Researcher: The target is a FAS1-like dehydratase domain-containing protein from the Nitrospinae/Tectomicrobia group.

Target sequence: MPLDPAVLKREFPEFELRVERGKIREYALVLGLQDPVHTDPEAARAAGYPDVVAPPTFVRQFWHENPDNDPMPHLGYDPKRRLHGEQEFEYLKPLVAGMVLRGRNAIVFHEEKAGKRGGKMTFVVIETRFADEKGELVQVARRTLIETAAPPKVEG

Starting minibinder sequence: HIEIRVRFDKTPTELKVTVNINGFIHVEIFPLDPDDPLFVGLFSFEARFNGGDWLVLIIVYVDGNDIRVTIELMRIN

Predicted starting complex, target first:
Amino acid sequence: MPLDPAVLKREFPEFELRVERGKIREYALVLGLQDPVHTDPEAARAAGYPDVVAPPTFVRQFWHENPDNDPMPHLGYDPKRRLHGEQEFEYLKPLVAGMVLRGRNAIVFHEEKAGKRGGKMTFVVIETRFADEKGELVQVARRTLIETAAPPKVEG
Amino acid sequence: HIEIRVRFDKTPTELKVTVNINGFIHVEIFPLDPDDPLFVGLFSFEARFNGGDWLVLIIVYVDGNDIRVTIELMRIN
Repeated sequence: MPLDPAVLKREFPEFELRVERGKIREYALVLGLQDPVHTDPEAARAAGYPDVVAPPTFVRQFWHENPDNDPMPHLGYDPKRRLHGEQEFEYLKPLVAGMVLRGRNAIVFHEEKAGKRGGKMTFVVIETRFADEKGELVQVARRTLIETAAPPKVEG
Repeated sequence: HIEIRVRFDKTPTELKVTVNINGFIHVEIFPLDPDDPLFVGLFSFEARFNGGDWLVLIIVYVDGNDIRVTIELMRIN
């Protein structure tokens, strides 16, 4: 299904992300992360941080939190034909408990290609930018999403 | 400044994960069961970038066509 041109032009609202110590701890414990800088403020301070540090992928939890902020639900992709091609992360500053970030999602690339079995493949790159209270960039994440012409088949 | 790119090449029977961290490249390949939409892959490797040695831990979660990744970086020198 072709991407709706209105979605390509749509401005997605800025959202707030509070980097909370409790959420960092829960994230680290669920994933079994062993570095104490994520859970123990004294360990984080010994490592040179003012408070516990979030793991690099912490912000991914917020990509889908509010459908009005996230382009992905609005792409019109068939869930059975949606694939993830690539994820990219740029880490410019550590995420430290107590930080307040402003996030914004945008479609930064779109391309349609002919599929191998006919029909169209659509590529979209969604970029999420997080800035601190001074407007300085903290993290950038990018998702490459693909809609195929048909569901993947099991070879047998 | 750390730039991480994770590329997924998935077929019904194989998931290839290519990780690039500031030019250091690691490739991990997992067999998949085409009859099971769920898969979790865990791998780690040592990398050298930004003038240091790092232990990298990656967890890949597959649920049908959705792929999520968790990345942990630990400096070891």

Modeller: Every structure and outcome here comes from prediction, and none from measurement.

Researcher: The first step is D66K in the binder. What happens?

Modeller: Predicted binding is much weaker. Asp66, on the binder's sixth strand, forms a salt bridge with target Arg82 and rests against target His84. With lysine, the binder cannot be placed reliably, probably because a positive charge now faces the arginine.

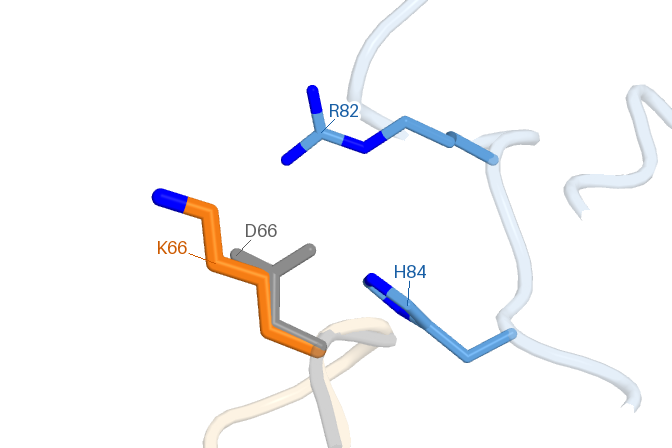
D66K laid onto the starting pose near target Arg82 and His84, with the old side chain gray, the new one orange and target residues blue. In every panel, a dashed line is a polar contact in that particular model; a bond that most other predictions lack is treated as absent in the text.

Researcher: What about P12Y, in a binder loop?

Modeller: It brings a large predicted loss, leaving the binding arrangement uncertain. Pro12 has no consistent contact with the target, so contacts don't explain this. Its rigid ring may help shape the loop.

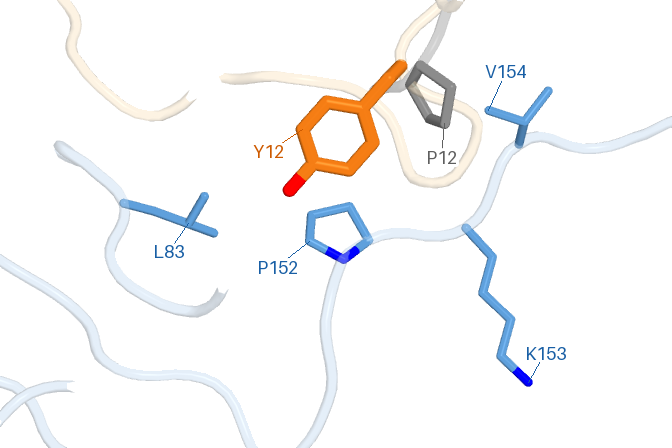
P12Y laid onto the starting pose, with target Leu83, Pro152, Lys153 and Val154.

Researcher: And R7Y, on the binder's first strand?

Modeller: The calculation strongly disfavors it. Arg7 only grazes target Gly85 and Glu86, yet the tyrosine variant finds no convincing placement. Losing a positive charge near that glutamate could matter, though such light contacts are thin evidence.

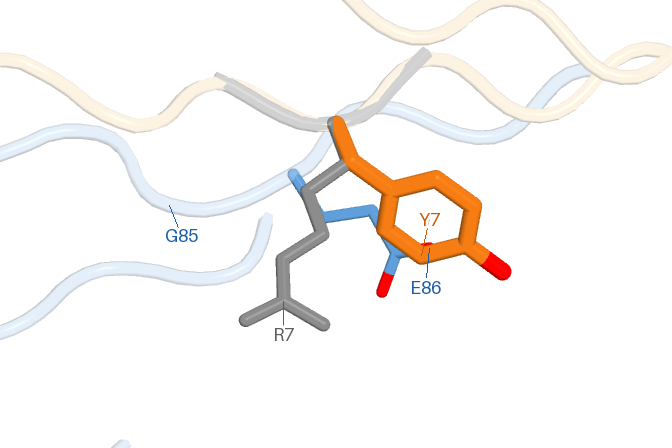
R7Y overlaid on the starting pose beside target Gly85 and Glu86.

Researcher: How does E3R fare on the same strand?

Modeller: It gives a predicted gain. Binder Glu3 sits near target Glu88 and Glu90, all negatively charged. Arginine lies against both and forms salt bridges with them, which apparently outweighs its closeness to target Arg142. Binder Tyr61 also gains contact with target Leu31. This variant becomes the template, the best design so far, on which the next mutation is made.

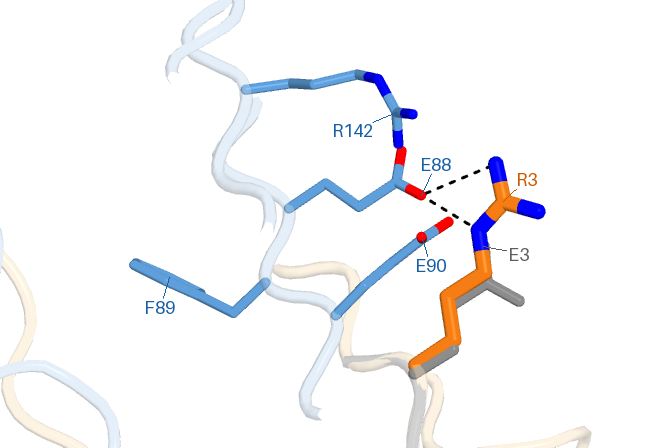
E3R with target Glu88, Phe89, Glu90 and Arg142.

Researcher: What does M74Y do on the sixth strand?

Modeller: Its predicted effect is negative. Binder Met74 rests against target Asp35, whereas tyrosine makes only glancing contact. A flexible chain may follow this surface better than a rigid ring.

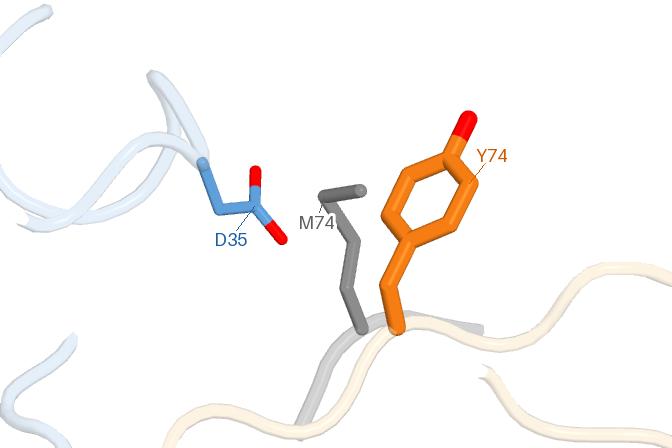
M74Y beside target Asp35.

Researcher: And R68D, also on that strand?

Modeller: It is predicted to weaken binding greatly. Binder Arg68 lies against target Arg60 despite their shared charge. Aspartate might seem a better partner, but the variant has no dependable docking position. The long arginine may supply useful packing, and aspartate is generally a poor strand former.

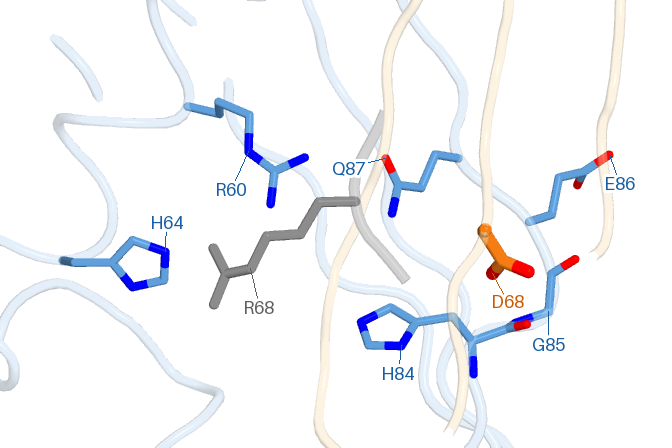
R68D laid onto the template's pose, with target Arg60, His64, His84, Gly85, Glu86 and Gln87.

Researcher: Back on the first strand, what comes of I4K?

Modeller: A large predicted loss. The backbone of binder Ile4 hydrogen-bonds to that of target Phe89, helping pair the two proteins' strands. With lysine, the modelled complex becomes uncertain. A likely cause is placing a charge in hydrophobic surroundings.

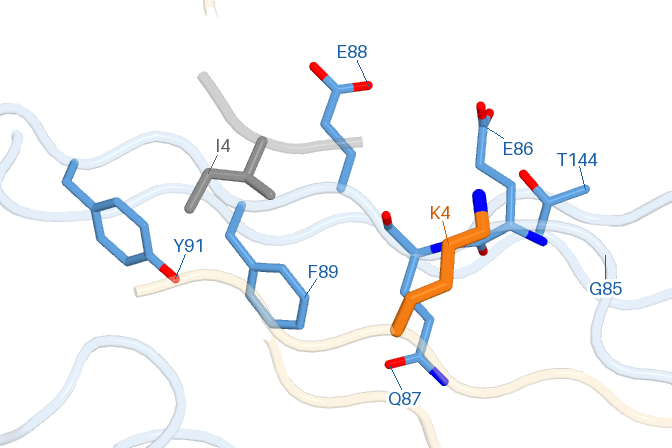
I4K laid onto the template's pose, with target Gly85 through Phe89, Tyr91 and Thr144.

Researcher: What about V6K?

Modeller: Predicted binding is far weaker. Binder Val6 continues the backbone pairing at target Gln87, and the lysine variant cannot be positioned with confidence. Lysine has the same backbone groups, so the inference is that valine's compact, branched side chain helps hold the strand in place.

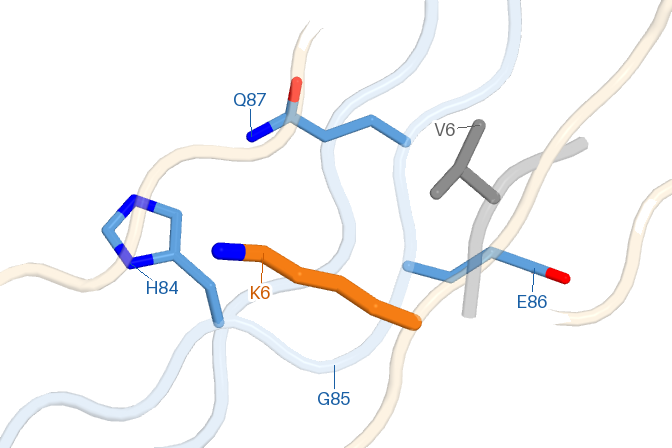
V6K overlaid on the template's pose near target His84, Gly85, Glu86 and Gln87.

Researcher: Further along, how does F8S do?

Modeller: It is heavily disfavored by the calculation. Binder Phe8 pairs its backbone with target Gly85 and leans against target Gln87. Serine leaves the binding geometry unresolved, perhaps because a small polar group cannot replace the ring's packing.

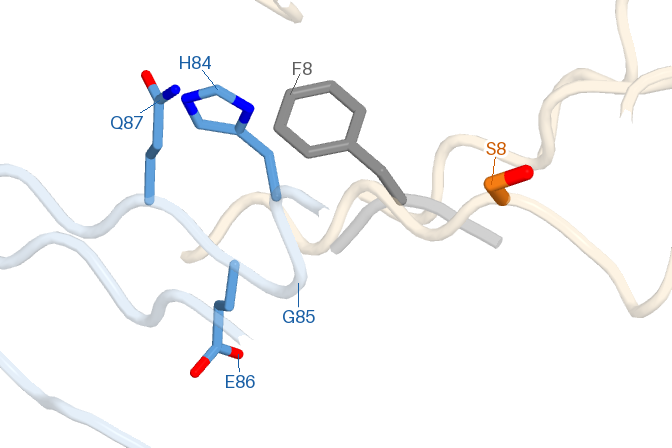
F8S laid onto the template's pose, with target His84, Gly85, Glu86 and Gln87.

Researcher: And V69S, on the sixth strand?

Modeller: The predicted effect is strongly negative. Binder Val69 makes hydrophobic contact with target Phe89, and no reliable complex emerges with serine. Its smaller, polar side chain would presumably cover the aromatic ring poorly.

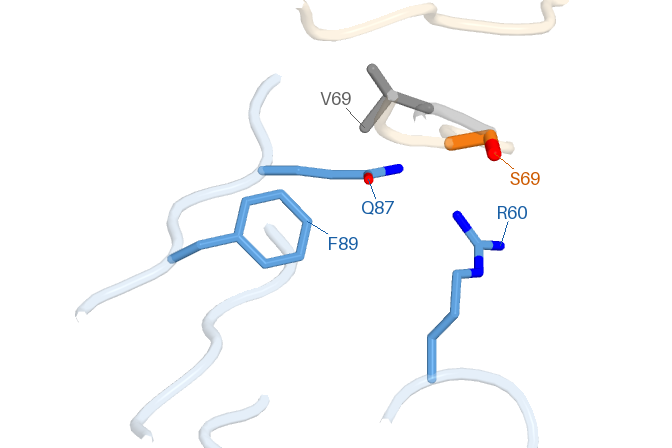
V69S overlaid on the template's pose beside target Arg60, Gln87 and Phe89.

Researcher: What happens with I4Y?

Modeller: It is predicted to weaken binding. Tyrosine keeps isoleucine's backbone hydrogen bond to target Phe89 and presses against target Pro56, Phe89 and Tyr91. Those contacts don't explain the loss, though the bulky ring may fit less comfortably. It costs less than lysine, consistent with a preference for nonpolar character here.

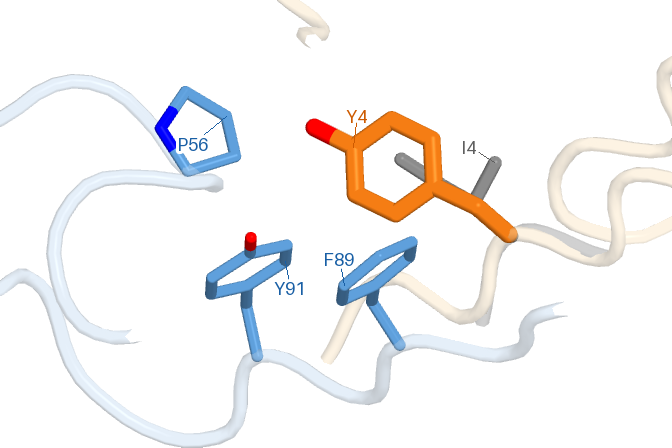
I4Y among target Pro56, Phe89 and Tyr91.

Researcher: How does F8N compare with the template?

Modeller: Predicted binding is much weaker. Asparagine merely brushes target Gly85, losing phenylalanine's backbone bond there and its contact with target Gln87. The binder shifts: its Arg7 gains a salt bridge with target Glu86, but its Tyr61 and Ile71 lose packing against target Leu31 and Thr57, respectively, and its Arg68 moves away from target Arg60. Together with serine's result, this suggests that position 8 needs hydrophobic bulk.

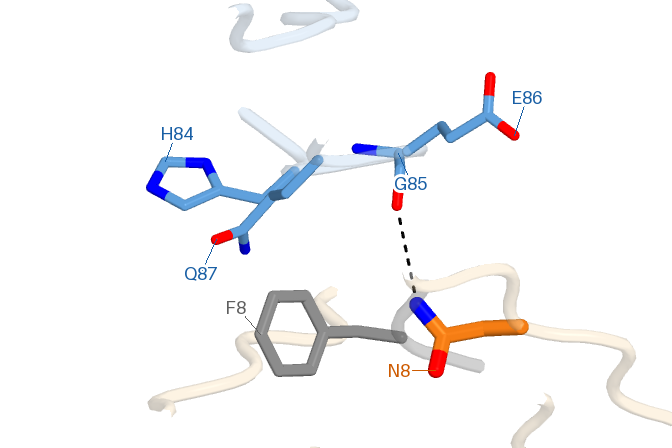
F8N with target His84, Gly85, Glu86 and Gln87.

Researcher: The next step is T70D, on the sixth strand. What is the outcome?

Modeller: The calculation favors it. Binder Thr70 contacts target Leu31. Aspartate keeps that contact, adds packing and a hydrogen bond with target Tyr27, and forms a salt bridge with target Arg60. A hydroxyl and a positive charge are natural partners for a carboxylate, which probably explains the gain. Elsewhere, binder Leu73 meets target Pro56, while binder Tyr61 loses its packing against target Leu31. The template now carries E3R+T70D.

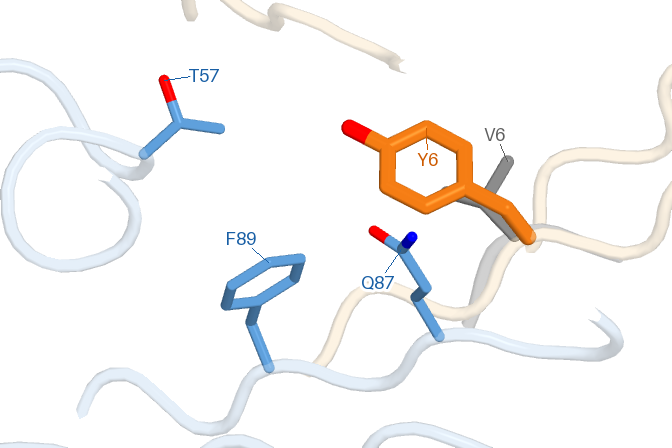
V6Y with target Thr57, Gln87 and Phe89.

Researcher: What about V6Y, the step just before T70D, made on the template with E3R alone?

Modeller: It shows a large predicted loss against that template. Binder Val6 pairs its backbone with target Gln87, but tyrosine yields no trustworthy placement. Since lysine also fares badly, larger side chains may not fit here. Valine stays, and E3R+T70D is carried forward.

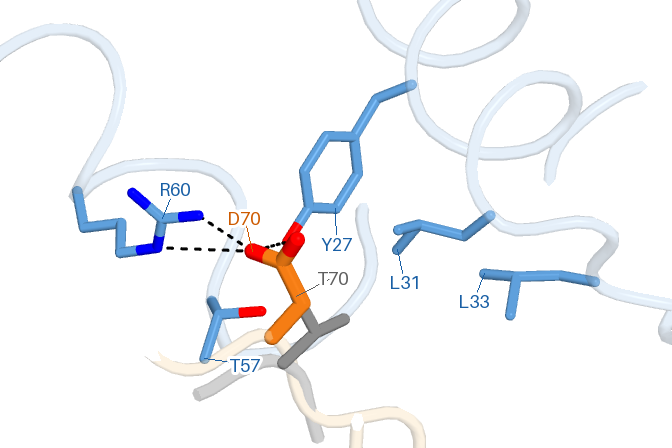
T70D with target Tyr27, Leu31, Leu33, Thr57 and Arg60.

Researcher: What does L42R do, on the binder's fourth strand?

Modeller: It is predicted to strengthen binding. Leu42 has no lasting contact with the target, whereas arginine hydrogen-bonds to the backbone of target Leu31, plausibly thanks to its longer reach and donor groups. Binder Ile4 trades contact with target Tyr91 for Pro56, binder Glu72 gains a hydrogen bond to the backbone of target Asp35, and binder Arg5 loses its salt bridge with target Glu88. L42R joins the template.

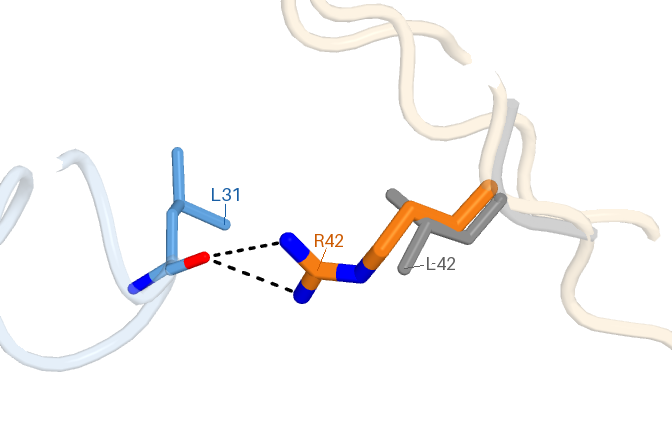
L42R beside target Leu31.

Researcher: And I4F, on the first strand?

Modeller: The result is a predicted loss. Phenylalanine retains isoleucine's contact with target Pro56 and backbone bond with target Phe89, and adds packing against the latter. Binder Arg5 regains its salt bridge with target Glu88, but binder Ile67 and Leu73 lose packing against target His84 and Pro56, respectively. As with tyrosine, a ring may be too bulky, here perhaps nudging the sixth strand.

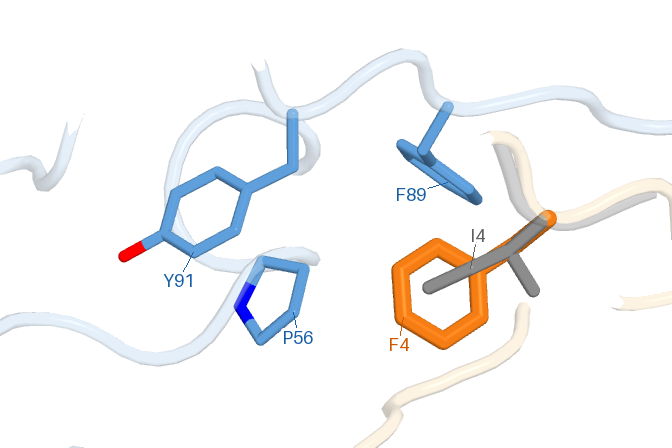
I4F among target Pro56, Phe89 and Tyr91.

Researcher: How about E72N, on the sixth strand?

Modeller: Predicted binding is essentially unchanged. Binder Glu72 lies against target Leu33 and His38 and hydrogen-bonds to His38 and the Asp35 backbone, but sits near that aspartate's negative charge. Asparagine contacts target Leu33 and Pro55 without those bonds. Relief from repulsion may offset the lost bonding. The template keeps glutamate.

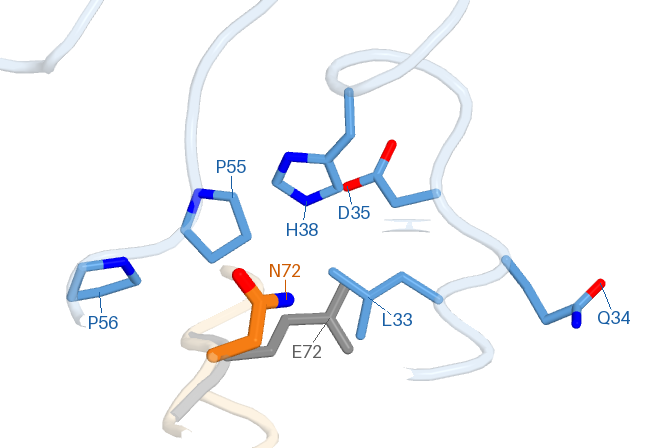
E72N with target Leu33, Gln34, Asp35, His38, Pro55 and Pro56.

Researcher: What comes of Y61G, on the fifth strand?

Modeller: The calculation sharply disfavors it. Binder Tyr61 only skims target Leu31, yet with glycine the binder's placement is uncertain. That faint contact hardly explains the loss. Swapping a large ring for flexible glycine may instead destabilize the binder's own sheet.

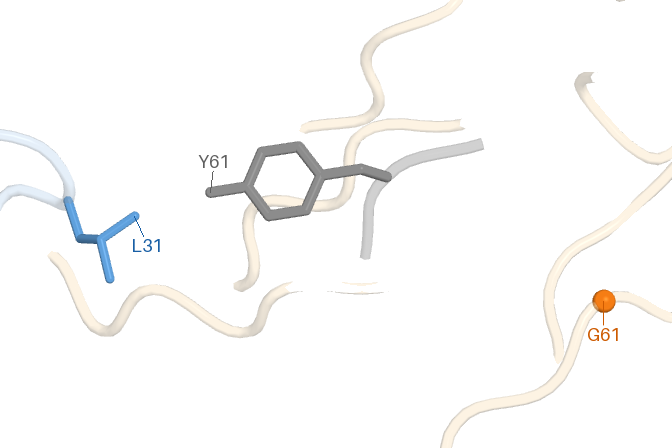
Y61G laid onto the template's pose near target Leu31.

Researcher: Which design is best overall?

Modeller: The one with E3R+T70D+L42R, which has a confidently modelled interface and much stronger predicted binding than the start.

Its sequence: HIRIRVRFDKTPTELKVTVNINGFIHVEIFPLDPDDPLFVGRFSFEARFNGGDWLVLIIVYVDGNDIRVDIELMRIN

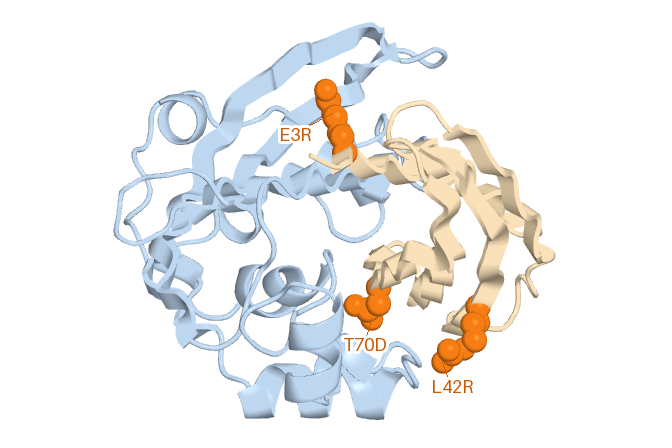
The whole final complex, with the target pale blue, the binder pale orange and the side chains changed by E3R+T70D+L42R as orange spheres.

Researcher: So what does this target want from a binder?

Modeller: The predictions favor an interface carried by the binder's first and sixth strands. On the first, Ile2, Ile4, Val6 and Phe8 pair their backbones with target Tyr91, Phe89, Gln87 and Gly85. Branched hydrophobic side chains are preferred at binder positions 4 and 6, and a large nonpolar one at 8. On the sixth, Val69 and Ile71 cover target Phe89, while the long Arg68 and flexible Met74 are worth keeping.

Around this core, the calculation favors matched polar partners: binder Arg3 for target Glu88 and Glu90, binder Asp66 for target Arg82, binder Asp70 for target Tyr27 and Arg60, and binder Arg42 for the backbone of target Leu31. Binder position 72 accepts glutamate or asparagine.

In the binder, the predictions argue against lysine at 4, 6 or 66, aromatic rings at 4, tyrosine at 6 or 74, small polar residues at 8 or 69, and aspartate at 68. They also favor retaining Arg7, Pro12 and Tyr61: little contact with the target does not make a residue safe to replace.